# Mutations in an antibody Fv directed at a Dorea DUF551 protein

The target was a DUF551 domain-containing protein from Dorea.

Target sequence: MDKTYAPIENKSQEKIKVESIDIVVTGPKEKPYYAIKYRKVGSNDDCIGYGSYTLEYVLEWKEQCFELIEQENNDFGKWIPCSERLPKDRQIVVADIECGIEDRMCIFAYFKIVDHMEHWINANTGFPVLANVVQWTPLPELYREEQ

Starting heavy chain (HC) and light chain (LC) variable domains, each numbered sequentially: VH: EVKLHQSGAELVNPGASVKISCKAPGYSFTDIFIEWVKQRPGHGLEWIGEINTELGRTNYNEKFKDKATFTADTSSNTAYMQLSSLTSDDSAVYYCAKFLLHYWGQGTTVTVSS VL: DIELTQSPSSMYASLGERVTITCKASQDFSYRINWFQQKPGKSPKTLIYHTNKLMDGVPSRFSGSGSGQDYSLIISSLEFEDMGIYYCLQLQEYPYTFGGGTKLELK

Predicted structure:
């Protein structure tokens, strides 16, 4: 493999902390070009970083210069009004419902869109939620034992 | 558009049973509820009950719990309502519907002979 | 069971007239009234769901409103094809129940 471009050594620089990082491939099938696509922690924009025709150089650069930060679900424990945002299709959540005048309760429910119609389904019974769903919160992440 | 297709008209004897089918497109069958409604002249419309097609769970109007039985066959995208011990009071047009009665089938006329 | 009382039971109206049909529930409940139209020999067609949301393909001259026990279907300017029977339906409590219907005829 011909080394036409070597990564710059980074003696003392801190790795770039990113929420996502991928290697993207462009150009013709017989001569692919590899580049790093990433999003910095707290940024809404994707960036294109170092690229090369030599995949090994791109992988080395990725390892030397980036640190992937896995983000917690920041919505946990926060009530989200349905007027503000609906959960993902079929996502099971805790739903706060109006059962009558000034009568509220929480149920496990999920949200579906079928044929452009919005549906809330009681996750325990499998029947439609008849009451008005006011707000919702995502379920906590399940505990997992490390191996 | 979502289309529900019901089985054809039935002429049946008193005391017999009848089974009405309701076929939906496959993309909209396994994620929905099928509701059943009875319509007679002079008696308006009556909700018979519903079935969750994915889970097979049923919910009946108490008035019809001993009259109607719902089933669903996901392999054929078809829901069924069986009416038992037929009397003249069961002569009616029966509709299936889906998505909380938003979309309706064409109706199935059941006539119980005297 | 929740009883829905529609008014009027029948009416005559002229083309272009504003028509209001009412549905009164026997109990106070919050928001789940559907309205549907049925023409002679035809299956029902839902016009309004969730009290005030218009089904796709339904003309904008139809609207719904209401809260508590009192709900209305409004046709802002009556057209010939609007003749038929209109029903309200509550989806708040089991069993689901229907209004008695309002027959709308051309004057």
């Amino acid at each position: 493999m011909d080394k036409t471009y070597a990564p710059i050594e980074n003696k003392s620089q801190e790795k770039i902390k990113v929420e996502s990082i991928d290697i993207v491939v462009t150009g013709p099938k017989e001569k692919p070009y590899y580049a790093i696509k990433y999003r910095k922690v707290g940024s809404n924009d994707d960036c294109i970083g170092y690229g090369s025709y030599t995949l090994e150089y791109v992988l080395e650069w990725k390892e030397q210069c980036f640190e992937l930060i896995e983000q917690e679900n920041n919505d946990f424990g926060k009530w989200i009004p349905c007027s503000e945002r609906l959960p993902k299709d079929r996502q099971i959540v805790v739903a706060d419902i109006e059962c009558g005048i000034e009568d509220r309760m929480c149920i496990f429910a999920y949200f579906k869109i079928v044929d452009h119609m919005e549906h809330w389904i009681n996750a325990n019974t499998g029947f439609p939620v008849l009451a008005n769903v006011v707000q919702w919160t995502p379920l906590p992440e399940l505990y997992r034992e490390e191996q | 558009e979502v289309k529900l297709h019901q089985s054809g008209a039935e002429l049946v004897n008193p005391g017999a049973s009848v089974k009405i089918s309701c076929k939906a497109p496959g993309y909209s069958f396994t994620d929905i509820f099928i509701e059943w409604v009875k319509q007679r002249p002079g008696h308006g419309l009556e909700w018979i009950g519903e079935i969750n097609t994915e889970l097979g769970r049923t919910n009946y109007n108490e008035k019809f719990k001993d009259k109607a039985t719902f089933t669903a066959d996901t392999s054929s995208n078809t829901a069924y309502m069986q009416l038992s011990s037929l009397t003249s009071d069961d002569s009616a047009v029966y509709y299936c519907a889906k998505f909380l009665l938003h979309y309706w089938g064409q109706g199935t006329t059941v006539t119980v002979s005297s | 069971d929740i009883e829905l009382t529609q008014s009027p039971s029948s009416m005559y109206a002229s083309l272009g007239e504003r028509v209001t049909i009412t549905c009164k529930a026997s109990q106070d409940f919050s928001y789940r009234i559907n309205w549907f139209q049925q023409k002679p020999g035809k299956s029902p067609k839902t016009l309004i769901y969730h009290t005030n949301k218009l089904m796709d393909g339904v003309p904008s001259r139809f609207s719904g409103s209401g809260s508590g026990q009192d709900y209305s279907l409004i046709i802002s300017s009556l057209e010939f094809e609007d003749m038929g029977i209109y029903y309200c339906l509550q989806l708040q409590e089991y069993p689901y129940t229907f209004g008695g219907g309002t027959k709308l005829e051309l004057k």

All structures and binding changes described here were predicted by computation, and none was observed experimentally.

## 1. HC Arg57Asn + HC Phe99Asp + LC Asp28Met + LC Met55Phe

When HC Arg57Asn + HC Phe99Asp + LC Asp28Met + LC Met55Phe were introduced, predicted binding stayed about level with that of the starting design. The mutations removed a positive charge from CDR-H2, put an acid in CDR-H3, took one out of CDR-L1 and added a ring to CDR-L2. Neither antibody could be placed reliably on the target, so there were no trustworthy contacts to compare. The starting design remained the best so far.

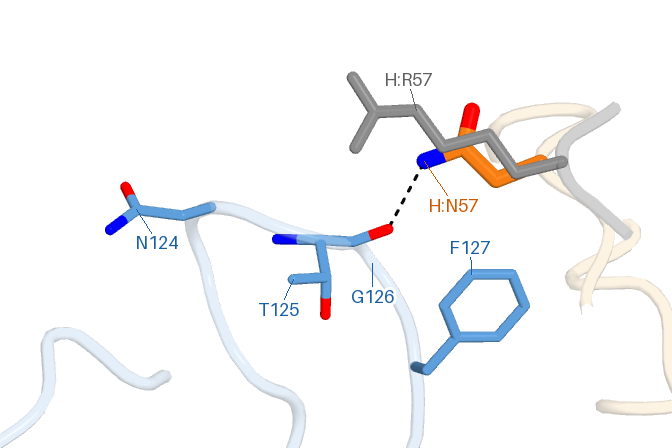
HC Arg57Asn near target Asn124, Thr125, Gly126 and Phe127, with the old side chain in gray, the new one in orange and target residues in blue. These views use one predicted model apiece and draw its polar contacts as dashes; the description keeps to bonds found in a majority of the models.

## 2. HC Ile32Tyr

The takeaway for HC Ile32Tyr was that predicted binding held steady. Tyrosine offered CDR-H1 an aromatic face and a hydroxyl group in place of a branched aliphatic chain. The orientation on the target remained uncertain, however, and the mutation was not kept.

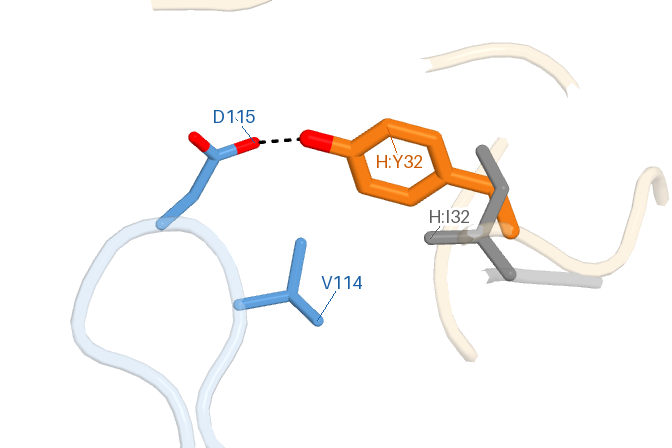
HC Ile32Tyr with target Val114 and Asp115.

## 3. HC Leu55Gly

In the HC Leu55Gly mutant, predicted recognition of the target was poorer. Glycine removes a hydrophobic side chain and gives the backbone more freedom, either of which might have harmed CDR-H2. With no dependable model of the complex, this remained conjecture. Leucine was retained.

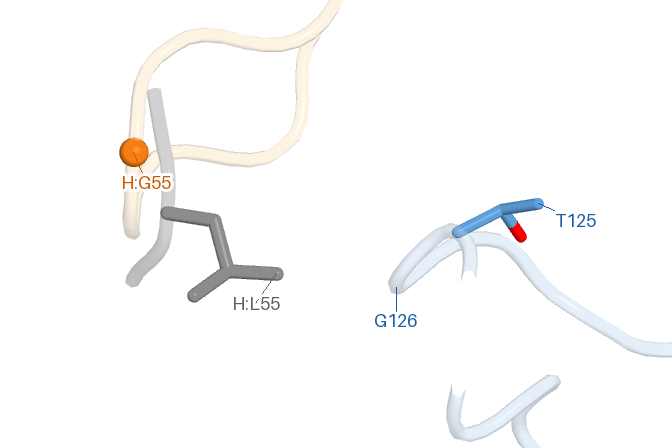
HC Leu55Gly with target Thr125 and Gly126.

## 4. HC Phe33Trp + HC Asn52Ile + HC Asn59Thr + HC His102Phe

For HC Phe33Trp + HC Asn52Ile + HC Asn59Thr + HC His102Phe, computed binding was weaker than that of the best design so far. The set made the heavy-chain loops more hydrophobic, enlarging a ring in CDR-H1 and replacing two amides in CDR-H2 and an imidazole in CDR-H3. No credible binding mode emerged to explain the decline, and all four mutations were dropped.

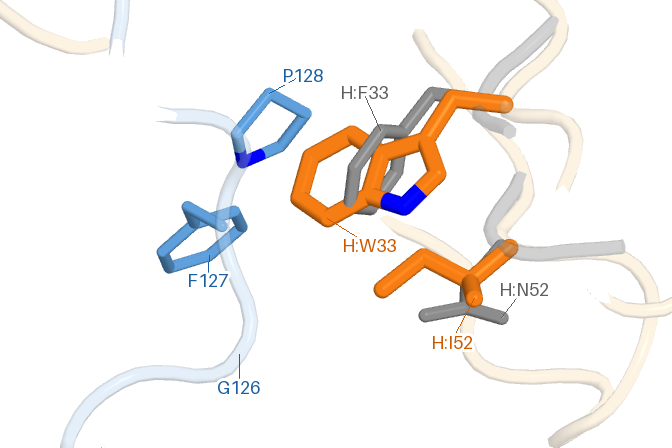
HC Phe33Trp and HC Asn52Ile with target Gly126, Phe127 and Pro128, the old binder laid onto the new pose.

## 5. HC Glu50Phe + HC Asn59Met + HC Phe99Leu + LC Asp56Met

Introducing HC Glu50Phe + HC Asn59Met + HC Phe99Leu + LC Asp56Met left predicted binding much as it was. Two acids and an amide in CDR-H2 and CDR-L2 became nonpolar, while HC position 99 became smaller but stayed hydrophobic. The extra nonpolar surface did not settle the antibody onto any one site, and the starting design stood.

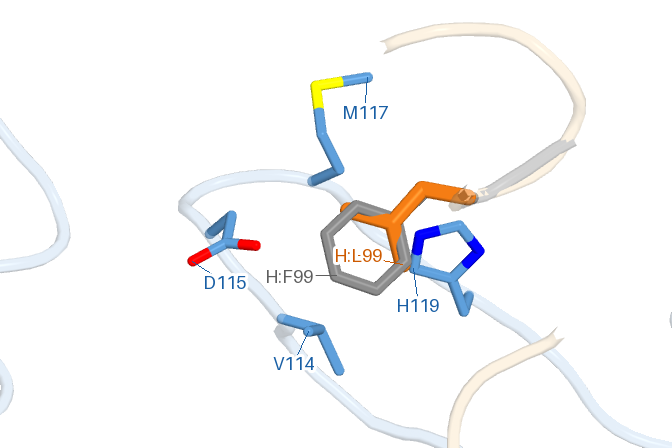
HC Phe99Leu with target Val114, Asp115, Met117 and His119, the old binder laid onto the new pose.

## 6. HC Tyr27Phe + HC Ser28Arg + HC Ile32Leu + HC Phe33Met

The verdict on HC Tyr27Phe + HC Ser28Arg + HC Ile32Leu + HC Phe33Met was that expected binding scarcely moved. All four lay in CDR-H1, which lost hydroxyl groups, gained a positive charge and had two hydrophobic side chains reshaped. Its contacts were undefined both before and after, and the set was not carried forward.

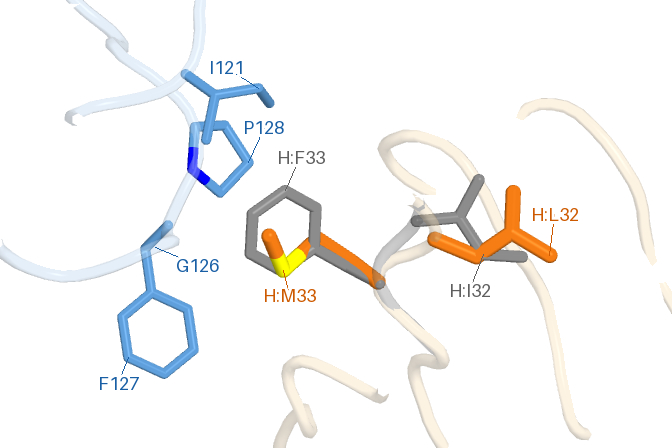
HC Phe33Met and HC Ile32Leu with target Ile121, Gly126, Phe127 and Pro128, the old binder laid onto the new pose.

## 7. LC Leu91Thr

In the LC Leu91Thr mutant, modelled recognition of the target was essentially unchanged. Threonine made this CDR-L3 position smaller and more polar, but the arrangement of the complex was still too doubtful to assign it a role. Leucine stayed.

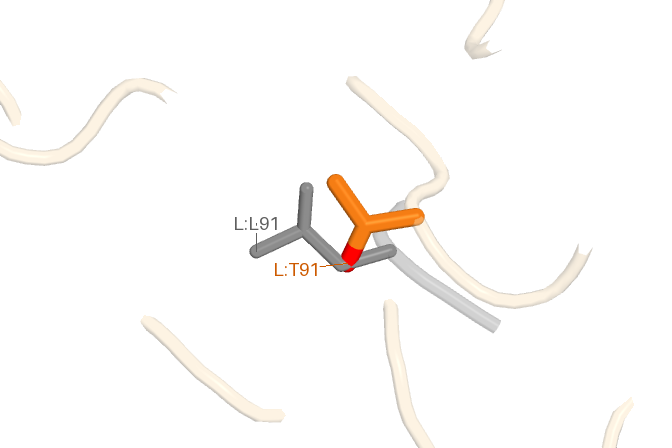
LC Leu91Thr, with no target residue close enough to be drawn.

## 8. HC Asn59Leu + HC Leu100Ile + LC Arg32Lys

The predicted binding of HC Asn59Leu + HC Leu100Ile + LC Arg32Lys was on par with that of the best design so far. CDR-H2 lost an amide, CDR-H3 exchanged leucine for its isomer, and CDR-L1 kept its charge on a group with fewer hydrogen-bond donors. Because the antibody still lacked a clear footing, the tie said little about what an established interface would tolerate. None of the mutations was adopted.

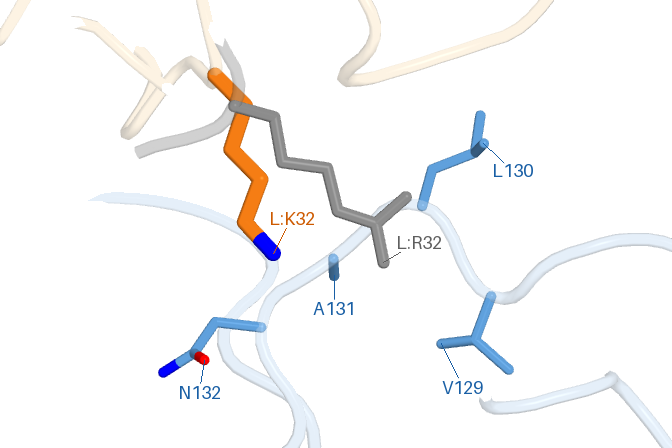
LC Arg32Lys with target Val129, Leu130, Ala131 and Asn132.

## 9. HC Phe99Asn

When HC Phe99Asn was introduced, predicted binding became tighter, and a well-defined complex appeared for the first time. HC Asn99, in CDR-H3, rested against the target's strand residues Val114 and His119 and formed a hydrogen bond with Asp115 in the loop between them.

A compact, neutral amide can fit beside a carboxylate and donate a hydrogen bond to it, which phenylalanine cannot do. The same reasoning could explain why aspartate and leucine at this position had brought no gain: aspartate would repel target Asp115, and leucine has no side-chain donor. Both had been tried only alongside other mutations, so those comparisons were merely suggestive. This mutant became the best design so far.

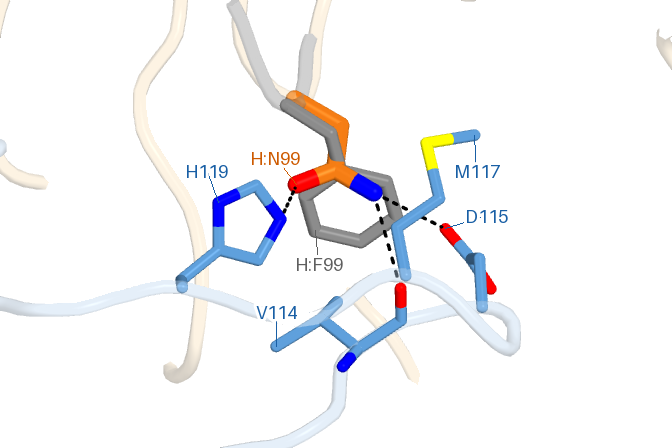
HC Phe99Asn with target Val114, Asp115, Met117 and His119.

## 10. HC His102Ser

For HC His102Ser, the upshot was that computed binding held steady. Histidine at this CDR-H3 position had touched target Met117, and the much smaller serine did so too, suggesting that the ring was dispensable. With no clear gain, the mutation was set aside.

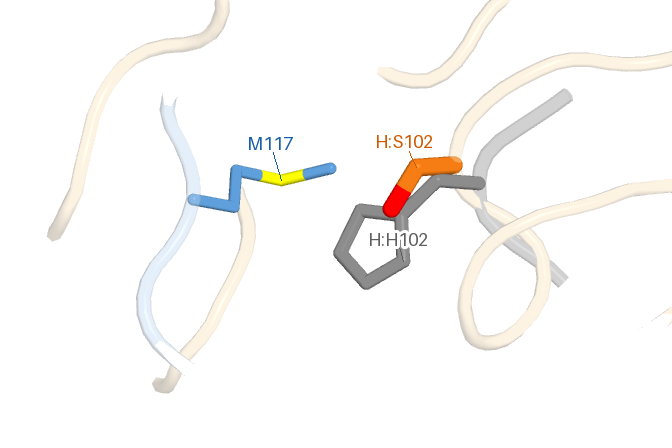
HC His102Ser with target Met117.

## 11. HC His102Ser + LC Tyr31Asn + LC Tyr49Trp + LC Gln92Arg

In the HC His102Ser + LC Tyr31Asn + LC Tyr49Trp + LC Gln92Arg mutant, predicted recognition was better. In CDR-L3, LC Gln92 had only grazed target Leu130 and Ala131, whereas the longer arginine lay against Ala131 and hydrogen-bonded to the backbone of Cys99. At LC framework position 49, tyrosine had contacted target Met117, and the broader tryptophan ring covered Glu118 as well.

HC Ser102 kept its contact with Met117, and LC position 31 in CDR-L1 made no lasting contact in either form. Elsewhere, the backbone of LC Ser30 gained a hydrogen bond to target Asn132, while HC Arg57 stopped packing against Thr125. Since the serine alone had been neutral, the light-chain mutations probably drove the gain, although their shares could not be separated. All four were carried forward.

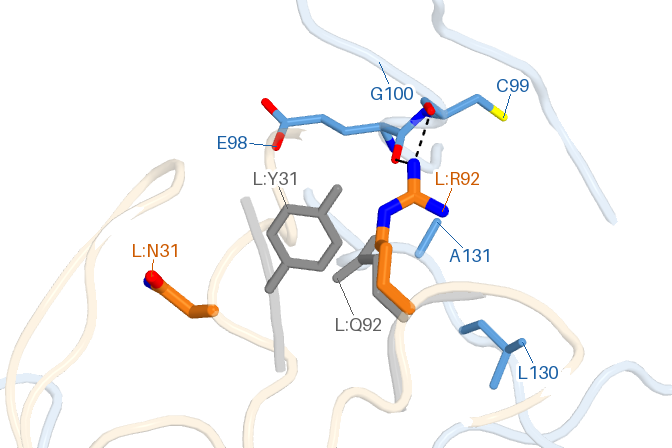
LC Gln92Arg and LC Tyr31Asn with target Glu98, Cys99, Gly100, Leu130 and Ala131, the old binder laid onto the new pose.

## 12. HC Tyr103Thr

The modelled binding of HC Tyr103Thr was comparable to that of the best design so far. The tyrosine, at the end of CDR-H3, had leaned on target Asp115, and the shorter threonine made no persistent contact. That packing therefore appeared to contribute little. Tyrosine was nevertheless retained, as the exchange offered no advantage.

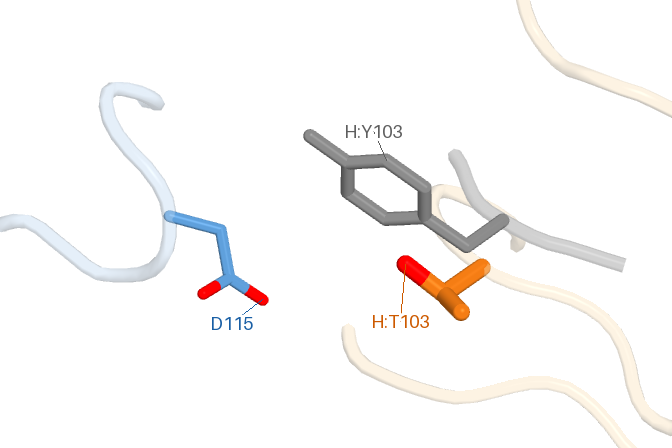
HC Tyr103Thr with target Asp115.

## 13. HC Leu101Phe + LC Asp56Tyr + LC Tyr94Leu

Introducing HC Leu101Phe + LC Asp56Tyr + LC Tyr94Leu tightened predicted binding. In CDR-L2, LC position 56 traded a hydrogen bond with target His116 for packing against the same residue. In CDR-L3, LC Leu94 took over the tyrosine's contact with target Leu130, a natural pairing of aliphatic side chains. HC position 101 had no stable contact with the target before or after.

Other heavy-chain residues gained contacts: HC Asn52 met target Phe127, and HC Ser102 both packed against Asp115 and hydrogen-bonded to it. HC Phe101 may have helped indirectly by adjusting CDR-H3, but no mutation was tested alone. The triple mutant became the best design so far.

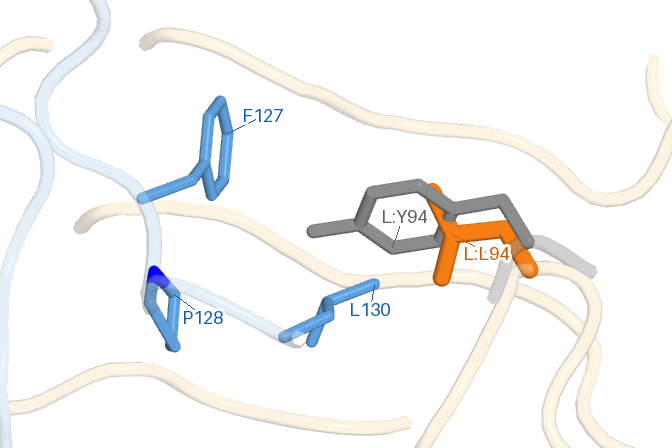
LC Tyr94Leu with target Phe127, Pro128 and Leu130.

## 14. HC Arg57Leu + HC Asn99Phe + HC Ser102His + LC Arg92Gln

The takeaway for HC Arg57Leu + HC Asn99Phe + HC Ser102His + LC Arg92Gln was that predicted binding deteriorated sharply. The complex no longer had a reliable structure, and every replaced residue had been a hydrogen-bonding partner of the target. HC Arg57 had bonded to the backbone of Asn124 and Thr125 while lying against Phe127. HC Asn99 and HC Ser102 had both engaged Asp115, with the serine also touching Met117, and LC Arg92 had reached the backbone of Cys99.

The return of phenylalanine at HC position 99 was the leading suspect, because replacing it alone had first defined the interface. The other losses may well have added to the damage. The set was discarded.

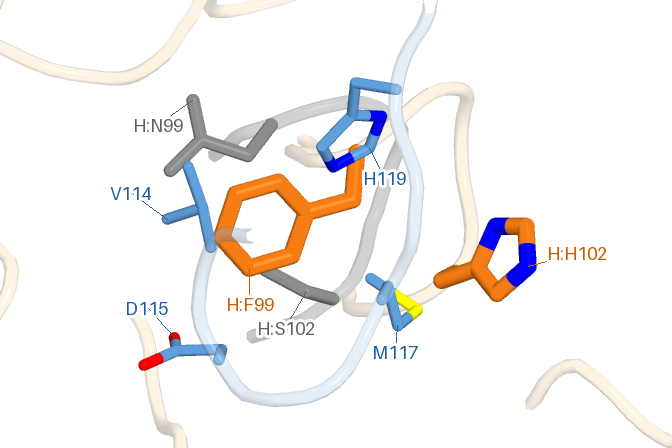
HC Asn99Phe and HC Ser102His with target Val114, Asp115, Met117 and His119.

## 15. HC Phe29Pro + HC Thr30Ile + HC Ile32Tyr + HC Phe33Leu

In the HC Phe29Pro + HC Thr30Ile + HC Ile32Tyr + HC Phe33Leu mutant, computed recognition was better. HC Ile32 had made no consistent contact, but tyrosine nestled among target Lys112, His119, Ile121 and Pro128 and hydrogen-bonded to His119. Its ring and hydroxyl suited this partly nonpolar, partly polar patch. Next to it, HC Leu33 preserved the phenylalanine's contacts with target Phe127 and Pro128 but gave up Ile121 and Gly126. HC positions 29 and 30 had no regular contacts in either form, so any effect was presumably on the shape of CDR-H1.

HC Asp31 and HC Asn99 picked up packing against target Val114. In exchange, HC Asp31 lost a salt bridge with Arg90, HC Ser102 left Met117, and LC Arg32 ceased to pack against Asn132. HC Ile32Tyr alone had made no predicted difference in the starting design, so any benefit probably depended on an established interface, on the accompanying mutations, or on both. All four were kept.

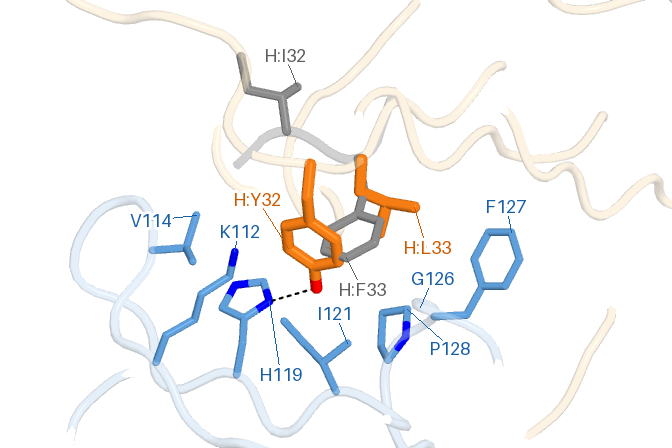
HC Phe33Leu and HC Ile32Tyr with target Lys112, Val114, His119, Ile121, Gly126, Phe127 and Pro128.

## What the target asked of a binder

The last mutant was the best overall, with a confidently modelled interface and far better predicted binding than the starting design. It combined the mutations of mutants 9, 11, 13 and 15.

Final sequences: VH: EVKLHQSGAELVNPGASVKISCKAPGYSPIDYLIEWVKQRPGHGLEWIGEINTELGRTNYNEKFKDKATFTADTSSNTAYMQLSSLTSDDSAVYYCAKNLFSYWGQGTTVTVSS VL: DIELTQSPSSMYASLGERVTITCKASQDFSNRINWFQQKPGKSPKTLIWHTNKLMYGVPSRFSGSGSGQDYSLIISSLEFEDMGIYYCLQLRELPYTFGGGTKLELK

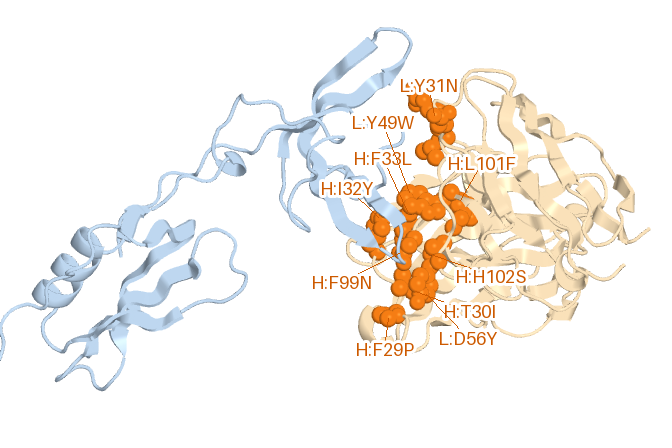
The whole final complex, with the target in pale blue, the binder in pale orange and the side chains that differ from the start as orange spheres.

The predictions favored compact hydrogen-bond donors facing target Asp115. Asparagine at HC position 99 had the strongest support, being the only mutation that improved predicted binding by itself. HC Ser102 also bonded to Asp115, and HC Lys98 formed a salt bridge with it. Charges were matched elsewhere too, with HC Asp31 opposite target Lys112 and LC Lys53 opposite Glu118.

The favored designs laid aromatic side chains over the neighboring surface: HC Tyr32 by target His119 and Ile121, LC Trp49 over Met117 and Glu118, and LC Tyr56 against His116. Aliphatic side chains suited the nonpolar residues of the target's long loop, with HC Leu33 on Phe127 and Pro128, HC Leu100 on Pro128, and LC Leu94 joining LC Tyr96 on Leu130. Arginines supplied long-reaching donors for exposed target backbone, HC Arg57 at Asn124 and Thr125, LC Arg32 at Val129 and Leu130, and LC Arg92 at Cys99. These preferences rested on modelled contacts and grouped mutations, and were individually less certain.

The predictions argued against glycine at HC position 55, against adding hydrophobic surface indiscriminately, and above all against stripping out the hydrogen-bond donors while restoring phenylalanine at HC position 99.